Designing a minibinder for a probable redox protein from Rhodocyclales

A lone lysine stands out in this binding site, projecting from a helix near the target's N-terminus among largely uncharged neighbors. The target is a probable redox protein of the C_GCAxxG_C_C family from Rhodocyclales, and the binder has three helices and 67 residues. Every structure and every effect on binding described here comes from computation, not experiment.

Target sequence: MDRHIHSAQSKAEEAFDGGLYCAESVVRALVGTSADADLLTRAATGFCSGMARTCGPCGALSGGIIGIGHVLGRAHAGKPVAAAYGAVQELIGEFERIFGARDCNRLLGCDLGSPEGQTIFREQQLHRRCREITALAAELATTAIARHLQPAEPAGA

Starting binder: MIEILYLLRLAYRKKVAADPDPQRPRNLKNQARLAIVEEGIRAYEGGEDGSTSFLRALARLQVVDAQ

The predicted pose of the binder on its target:
């Protein structure tokens, strides 16, 4: 069997095409075969569709944050948060630089919680935009994790 | 998760190559980090589960970082 690495983008696309929603797809792409994969995917469901169609932050962004937490997060008081926060800040910053917003309704131009927004979503085929955002968020989260696992460079190095 | 090791290998190969003094303490640490990452990749390419290979490498990297 060929052991080629599928990119985080392609893993997120496969999960999304298989029927998972944006936050779930990013989480699945990032945590893959880990023992916690099903638990973390379930934890992501409520973040999908801009926090369950309430015009909250994009679910793909929220899924990236969950995936960052899986690698860089803490489970106990007193442990540092700096690496996790740095990775999340990088993810959000790059996401907003690329897409111009973070909230579901601003990214899509419609309110998924309304009948009118659902009609727009279908008629304009906005699932394609969600797929694109989902794939790129998984890659951005992967890049942020890798950077924030590395020790900080000294200034002027 | 395993793709993170490949990104780290690239980063540490670059850092080790960029420092002309292989005995500088931070270069020795980067050499140790690179060896850890490469061992994890070899285990994965040899058939080990990718999450297992990544998490073992992560734990070892944390030990180097604590020194």
């Amino acid at each position: 069997m060929d052991r080629h690495i599928h990119s985080a983008q392609s893993k997120a696309e496969e999960a999304f095409d298989g029927g998972l929603y944006c936050a779930e797809s990013v989480v699945r792409a990032l945590v893959g075969t880990s023992a916690d994969a099903d638990l973390l995917t379930r934890a992501a469901t409520g973040f999908c569709s801009g926090m369950a169609r309430t015009c909250g932050p994009c679910g793909a962004l929220s899924g990236g944050i969950i995936g960052i937490g899986h690698v860089l997060g803490r489970a106990h008081a007193g442990k540092p948060v700096a690496a996790a926060y740095g990775a999340v800040q990088e993810l959000i910053g790059e996401f907003e630089r690329i897409f111009g917003a973070r909230d579901c309704n601003r990214l899509l131009g419609c309110d998924l919680g309304s009948p009118e927004g659902q009609t727009i979503f279908r008629e304009q085929q906005l699932h394609r935009r969600c797929r694109e955002i989902t794939a790129l968020a998984a890659e951005l989260a992967t890049t942020a994790i890798a950077r924030h696992l590395q020790p900080a460079e000294p200034a002027g190095a | 998760m395993i793709e993170i090791l490949y990104l780290l290998r690239l980063a540490y190969r670059k850092k080790v190559a960029a420092d002309p003094d292989p005995q500088r303490p931070r270069n020795l640490k980067n050499q140790a980090r690179l060896a850890i990452v490469e061992e994890g990749i070899r285990a994965y390419e040899g058939g080990e589960d990718g999450s297992t290979s990544f998490l073992r490498a992560l734990a070892r990297l944390q030990v180097v970082d604590a020194q």

The binder's first helix reaches the target's Lys11, Ile5 and the stretch from Ile145 to Glu153. Its second helix touches target Arg3 and Pro151, and its third meets Thr33, Val71 and Leu149. All substitutions are in the binder, and each variant is compared with the parent, the best design so far.

1. Leucine 8 to isoleucine with arginine 26 to glutamine is predicted to weaken binding. In the parent, binder Leu8 rests against target Ala146 and Gln150, while binder Arg26 only grazes Pro154. The variant cannot be placed reliably on the target, so its contacts are unknown. Isoleucine branches closer to the backbone and may fit less well.

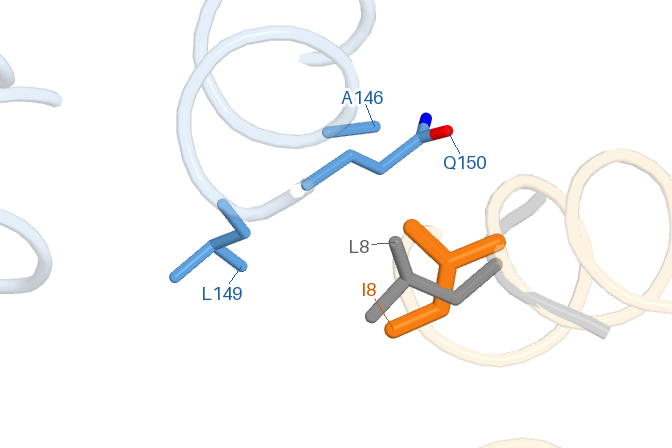
Leucine 8 to isoleucine beside target Ala146, Leu149 and Gln150, with the old side chain gray, the new one orange and the target's residues blue. Here and below, any dashes link polar atoms that lie close in one sampled model; the text counts only contacts that most of the models share.

2. With isoleucine 2 to methionine, lysine 15 to serine and arginine 33 to leucine, the modelled interaction gets weaker. The original side chains touch target Ile5, Gln150 with Glu153, and Pro151, respectively. No dependable pose emerges, but serine, short and neutral, cannot reproduce the lysine's salt bridge to Glu153.

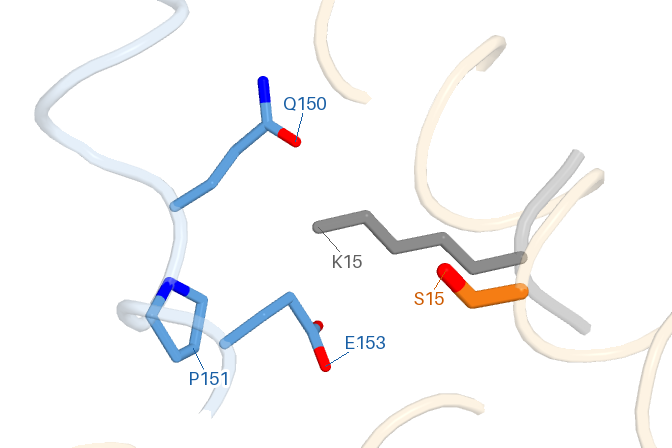
Lysine 15 to serine, with target Gln150, Pro151 and Glu153.

3. Glutamate 3 to aspartate plus aspartate 65 to leucine has a negative predicted effect. Binder Glu3 forms a salt bridge with target Lys11, whereas binder Asp65 hardly reaches Leu149 and Pro151. Aspartate keeps the charge but is one carbon shorter, so reach may matter, although the variant's placement is too uncertain to tell.

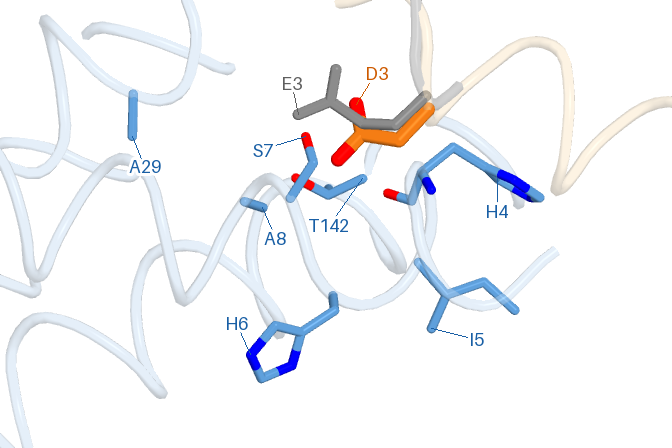
Glutamate 3 to aspartate near target Ile5, His6, Ser7 and Ala8.

4. Lysine 15 to arginine and glutamate 45 to isoleucine together are predicted to strengthen binding. The arginine keeps the salt bridge to target Glu153, lies against that residue, and hydrogen-bonds to the Pro151 backbone in place of Gln150. Its broad guanidinium group suits several partners at once. On helix 2, a glutamate that merely brushed target Arg3 becomes an isoleucine touching Asp2. Binder Leu8 and Tyr12 also gain contact with target Leu149 and Pro151, respectively. Either substitution could be responsible, and both carry forward.

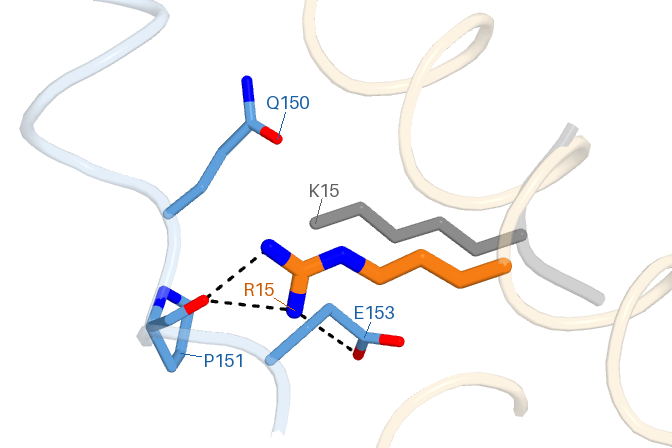
Lysine 15 to arginine, with target Gln150, Pro151 and Glu153.

5. Glutamate 3 to aspartate, arginine 33 to glutamate and glutamate 48 to proline make the design far less likely to bind, by the model. In the parent, binder Glu3 bonds to target Lys11 and the Ala8 backbone, binder Arg33 leans on Pro151, and the backbone of binder Glu48 hydrogen-bonds to Arg3. Proline lacks an amide hydrogen and could distort that loop, but without a trustworthy pose the cause stays open.

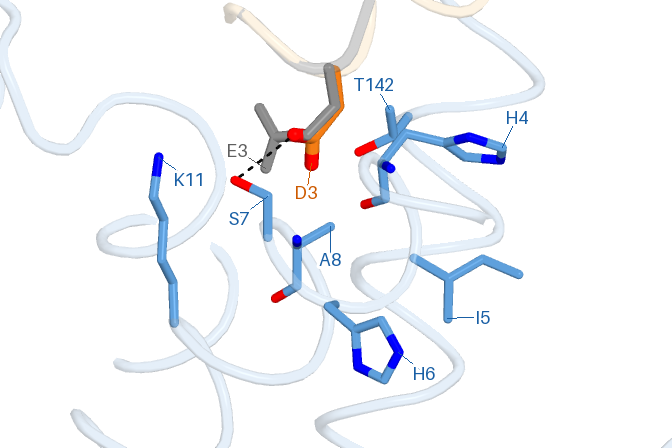
Glutamate 3 to aspartate near target Ser7, Ala8 and Lys11.

6. For alanine 11 to isoleucine, isoleucine 45 to valine and glutamate 48 to phenylalanine, the predicted effect is strongly negative. Binder Ala11 sits at the edge of target Gln150, where extra bulk might crowd the interface. The other substitutions alter the residues meeting target Asp2 and Arg3. The model settles on no clear arrangement, so the cause is uncertain.

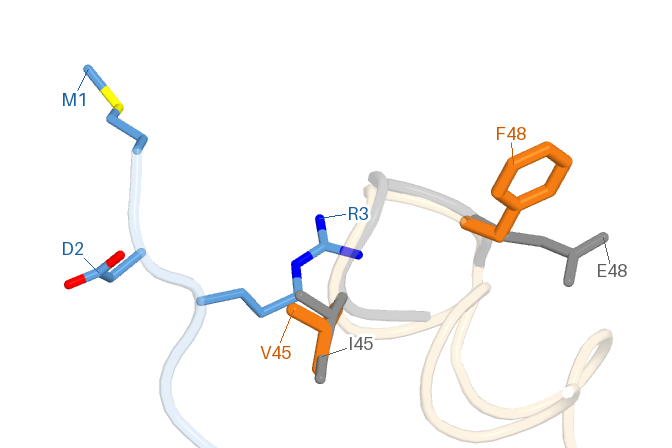
Isoleucine 45 to valine and glutamate 48 to phenylalanine, with target Met1, Asp2 and Arg3.

7. Glutamate 3 to valine, tyrosine 6 to isoleucine and leucine 8 to lysine are predicted to diminish binding sharply. The pose becomes unreliable. Valine cannot pair with target Lys11, isoleucine replaces a ring lying against target Ile5, and lysine brings charge to the largely nonpolar patch at Ala146 and Leu149. The two charge changes are plausible causes.

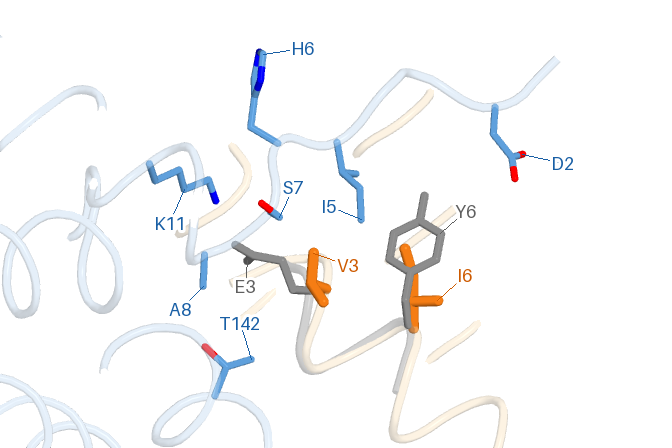
Glutamate 3 to valine and tyrosine 6 to isoleucine, laid onto the parent's pose near target Ile5, Ala8 and Lys11.

8. After tyrosine 44 to phenylalanine, leucine 55 to tryptophan and leucine 58 to lysine, the modelled interaction gets stronger. Binder position 55 had no stable partner, and its large new ring reaches target His70 and Val71. Binder Lys58 keeps the leucine's contact with Leu149 and adds Val71, presumably through its hydrocarbon stem. Binder Phe44 retains its contacts with target Arg3 but gives up Ile5 and a hydrogen bond to the His4 backbone. Elsewhere, binder Leu7 gains target Thr142 and binder Asp65 gains Pro151, while hydrogen bonds to target Ala8 and Thr33 lapse. Broader packing seems to outweigh these losses, and all three substitutions enter the parent.

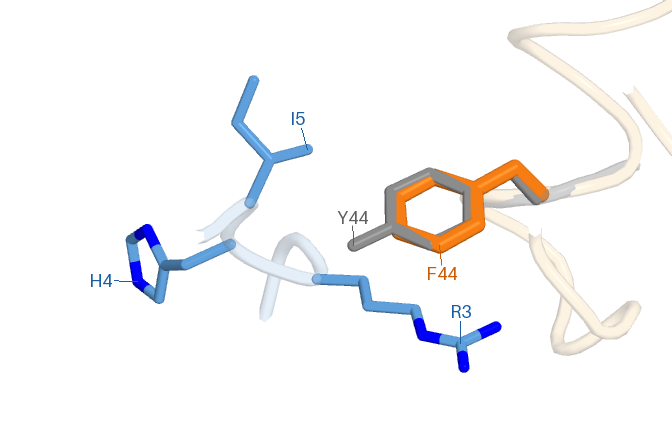
Tyrosine 44 to phenylalanine, with target Arg3, His4 and Ile5.

9. Leucine 7 to serine with arginine 15 to glutamate is predicted to weaken binding greatly. The small serine scarcely reaches target Thr142 and Ala146, which the leucine covered. The glutamate loses all the arginine's contacts with target Gln150, Pro151 and Glu153, as expected when a salt bridge gives way to like charges. Binder Arg26 also leaves target Pro154.

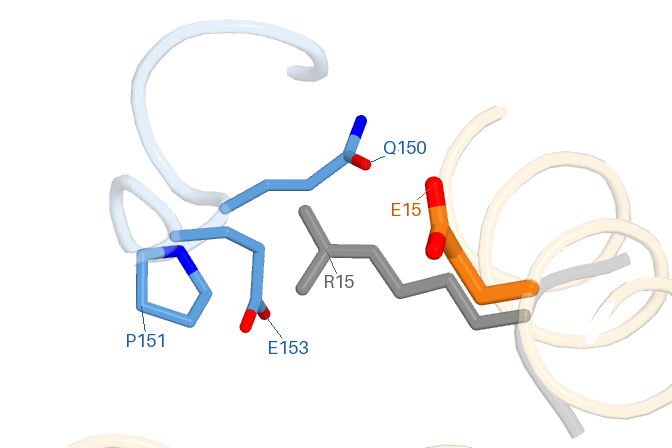
Arginine 15 to glutamate, with target Gln150, Pro151 and Glu153.

10. Tyrosine 6 to valine plus aspartate 49 to lysine has a positive predicted effect. Valine touches target Ile5 as tyrosine did, so that contact needs no ring. The lysine loses the aspartate's hydrogen bond to target Thr33 and only skims it. These contacts do not explain the gain. Both substitutions are kept.

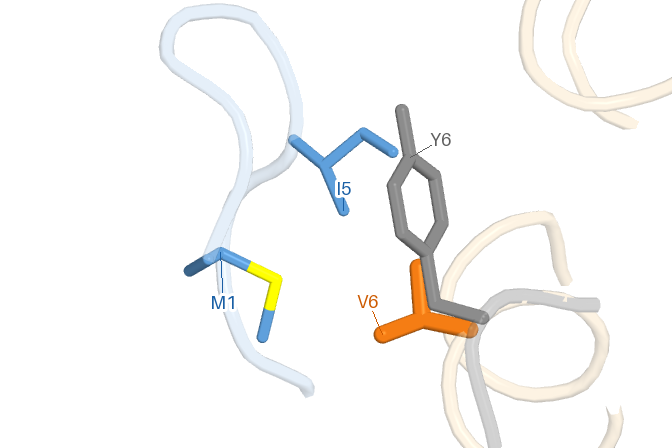
Tyrosine 6 to valine beside target Met1 and Ile5.

11. With isoleucine 2 to leucine, isoleucine 4 to tyrosine and arginine 33 to tyrosine, the modelled interaction gets much weaker. Binder Ile4 nestles against target Ile145 and Ala146, where tyrosine may be too large. The other positions normally touch target Ile5 and Pro151, and no convincing pose is available to separate the effects.

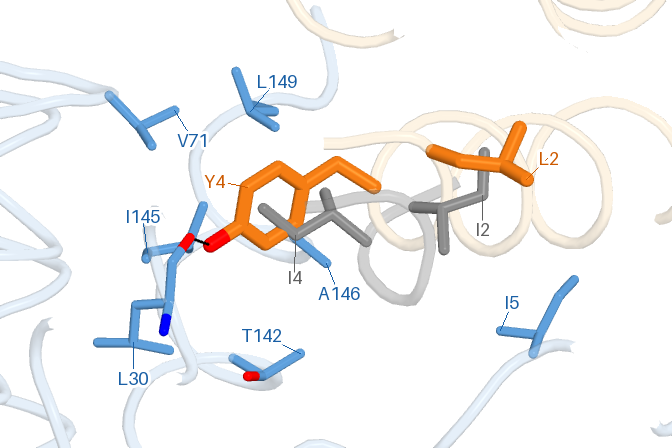
Isoleucine 4 to tyrosine and isoleucine 2 to leucine, with target Ile5, Ile145 and Ala146.

12. Tyrosine 12 to histidine and valine 16 to isoleucine leave the design less likely to bind, by the model. The smaller ring loses target Gln150 and only brushes Pro151, while binder Arg15 shifts its packing from Glu153 to Pro151. Binder position 16 has no lasting contact either way, making the lost tyrosine the likelier cause.

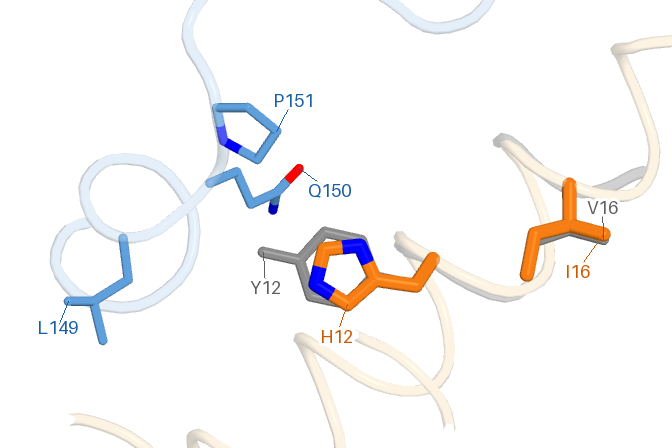
Tyrosine 12 to histidine and valine 16 to isoleucine, with target Leu149, Gln150 and Pro151.

13. Valine 6 to asparagine, arginine 9 to histidine and serine 51 to tyrosine are predicted to diminish binding. Polar asparagine nearly loses target Ile5, and binder position 9 stays out of steady contact. Binder Ser51, which in this parent again hydrogen-bonds to target Thr33, gives way to a ring resting on Ser34. Binder Met1 gains a backbone bond to target Leu30, but binder Ile45 loses Asp2. The losses apparently dominate.

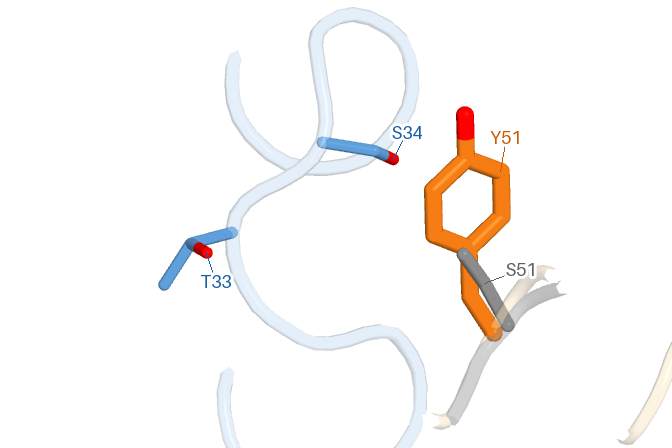
Serine 51 to tyrosine, with target Thr33 and Ser34.

14. For glutamate 3 to glutamine with tyrosine 12 to threonine, the predicted effect is strongly negative. Glutamine keeps the length but not the charge, and it leaves target Lys11 and Ala8 to touch His6 and Ser7 and hydrogen-bond to the His6 backbone. Threonine loses the tyrosine's contact with target Gln150, and binder Ile45 slips off Asp2. The missing salt bridge and missing ring may both contribute.

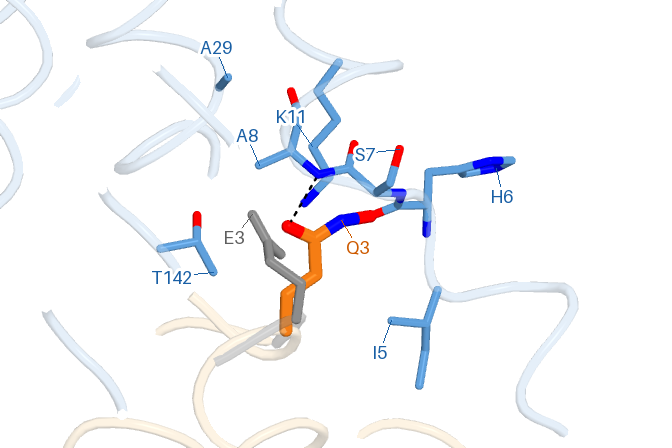
Glutamate 3 to glutamine among target His6, Ser7, Ala8 and Lys11.

15. Glutamate 3 to valine, arginine 9 to asparagine and arginine 26 to lysine are predicted to weaken binding severely. Binder Arg9 has no regular partner, and binder Arg26 rests on target Pro154. The variant's placement is uncertain, but valine again removes the countercharge for target Lys11.

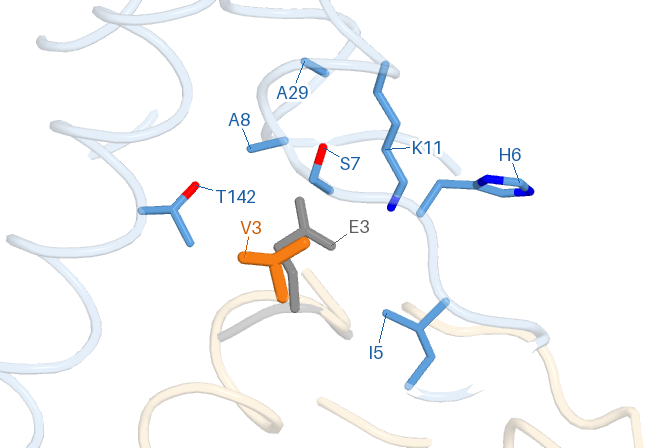
Glutamate 3 to valine, laid onto the parent's pose near target Ala8 and Lys11.

16. Methionine 1 to histidine with leucine 8 to tyrosine makes the design far less likely to bind, by the model. Binder Met1 lies against target Val31 and His70, and binder Leu8 against Ala146, Leu149 and Gln150. Rigid, more polar rings may fit these places poorly, though no reliable pose confirms it.

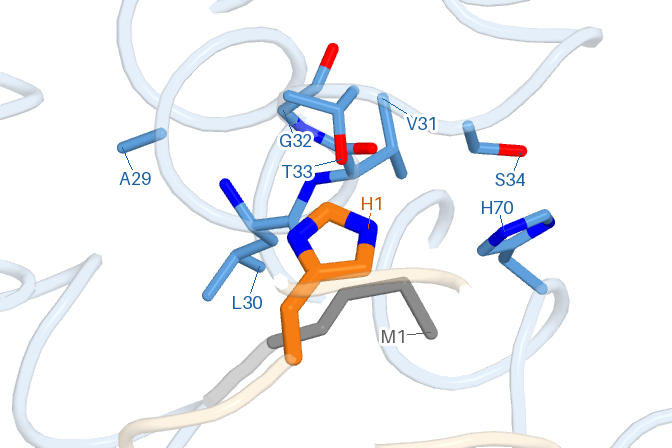
Methionine 1 to histidine, laid onto the parent's pose near target Leu30, Val31 and His70.

The best design is variant 10, which carries Val6, Arg15, Phe44, Ile45, Lys49, Trp55 and Lys58. Its interface is modelled with confidence, and it is predicted to bind far better than the starting design.

Final binder: MIEILVLLRLAYRKRVAADPDPQRPRNLKNQARLAIVEEGIRAFIGGEKGSTSFWRAKARLQVVDAQ

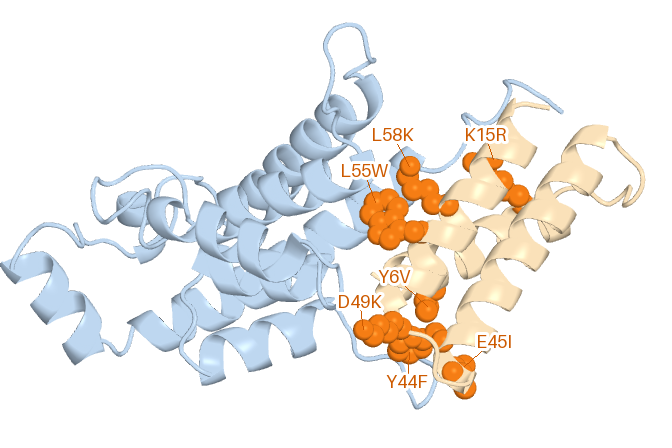
The final complex, with the target pale blue, the binder pale orange and side chains that differ from the start as orange spheres.

Since substitutions always come in groups, the preferences of single positions are inferences. The predictions favor an aliphatic face on helix 1, with binder Ile4, Leu7 and Leu8 covering target Thr142, Ile145, Ala146 and Leu149. Complementary charges flank it: binder Glu3 for target Lys11, and binder Arg15 for Glu153 and the Pro151 backbone. They also favor binder Tyr12 against target Gln150, and binder Ile2, Val6 and Phe44 around Ile5. On helix 3, they favor the small hydroxyl side chain of Ser51 at target Thr33, with binder Phe54, Trp55 and Lys58 spanning target His70, Val71 and Leu149.

The predictions argue against shortening or neutralizing binder Glu3, removing the positive charge at 15, shrinking Tyr12, or putting rings or polar groups at 4, 7 and 8. Binder Arg26, Arg33 and Glu48 are also best left alone, since every variant that alters them is predicted to bind less well.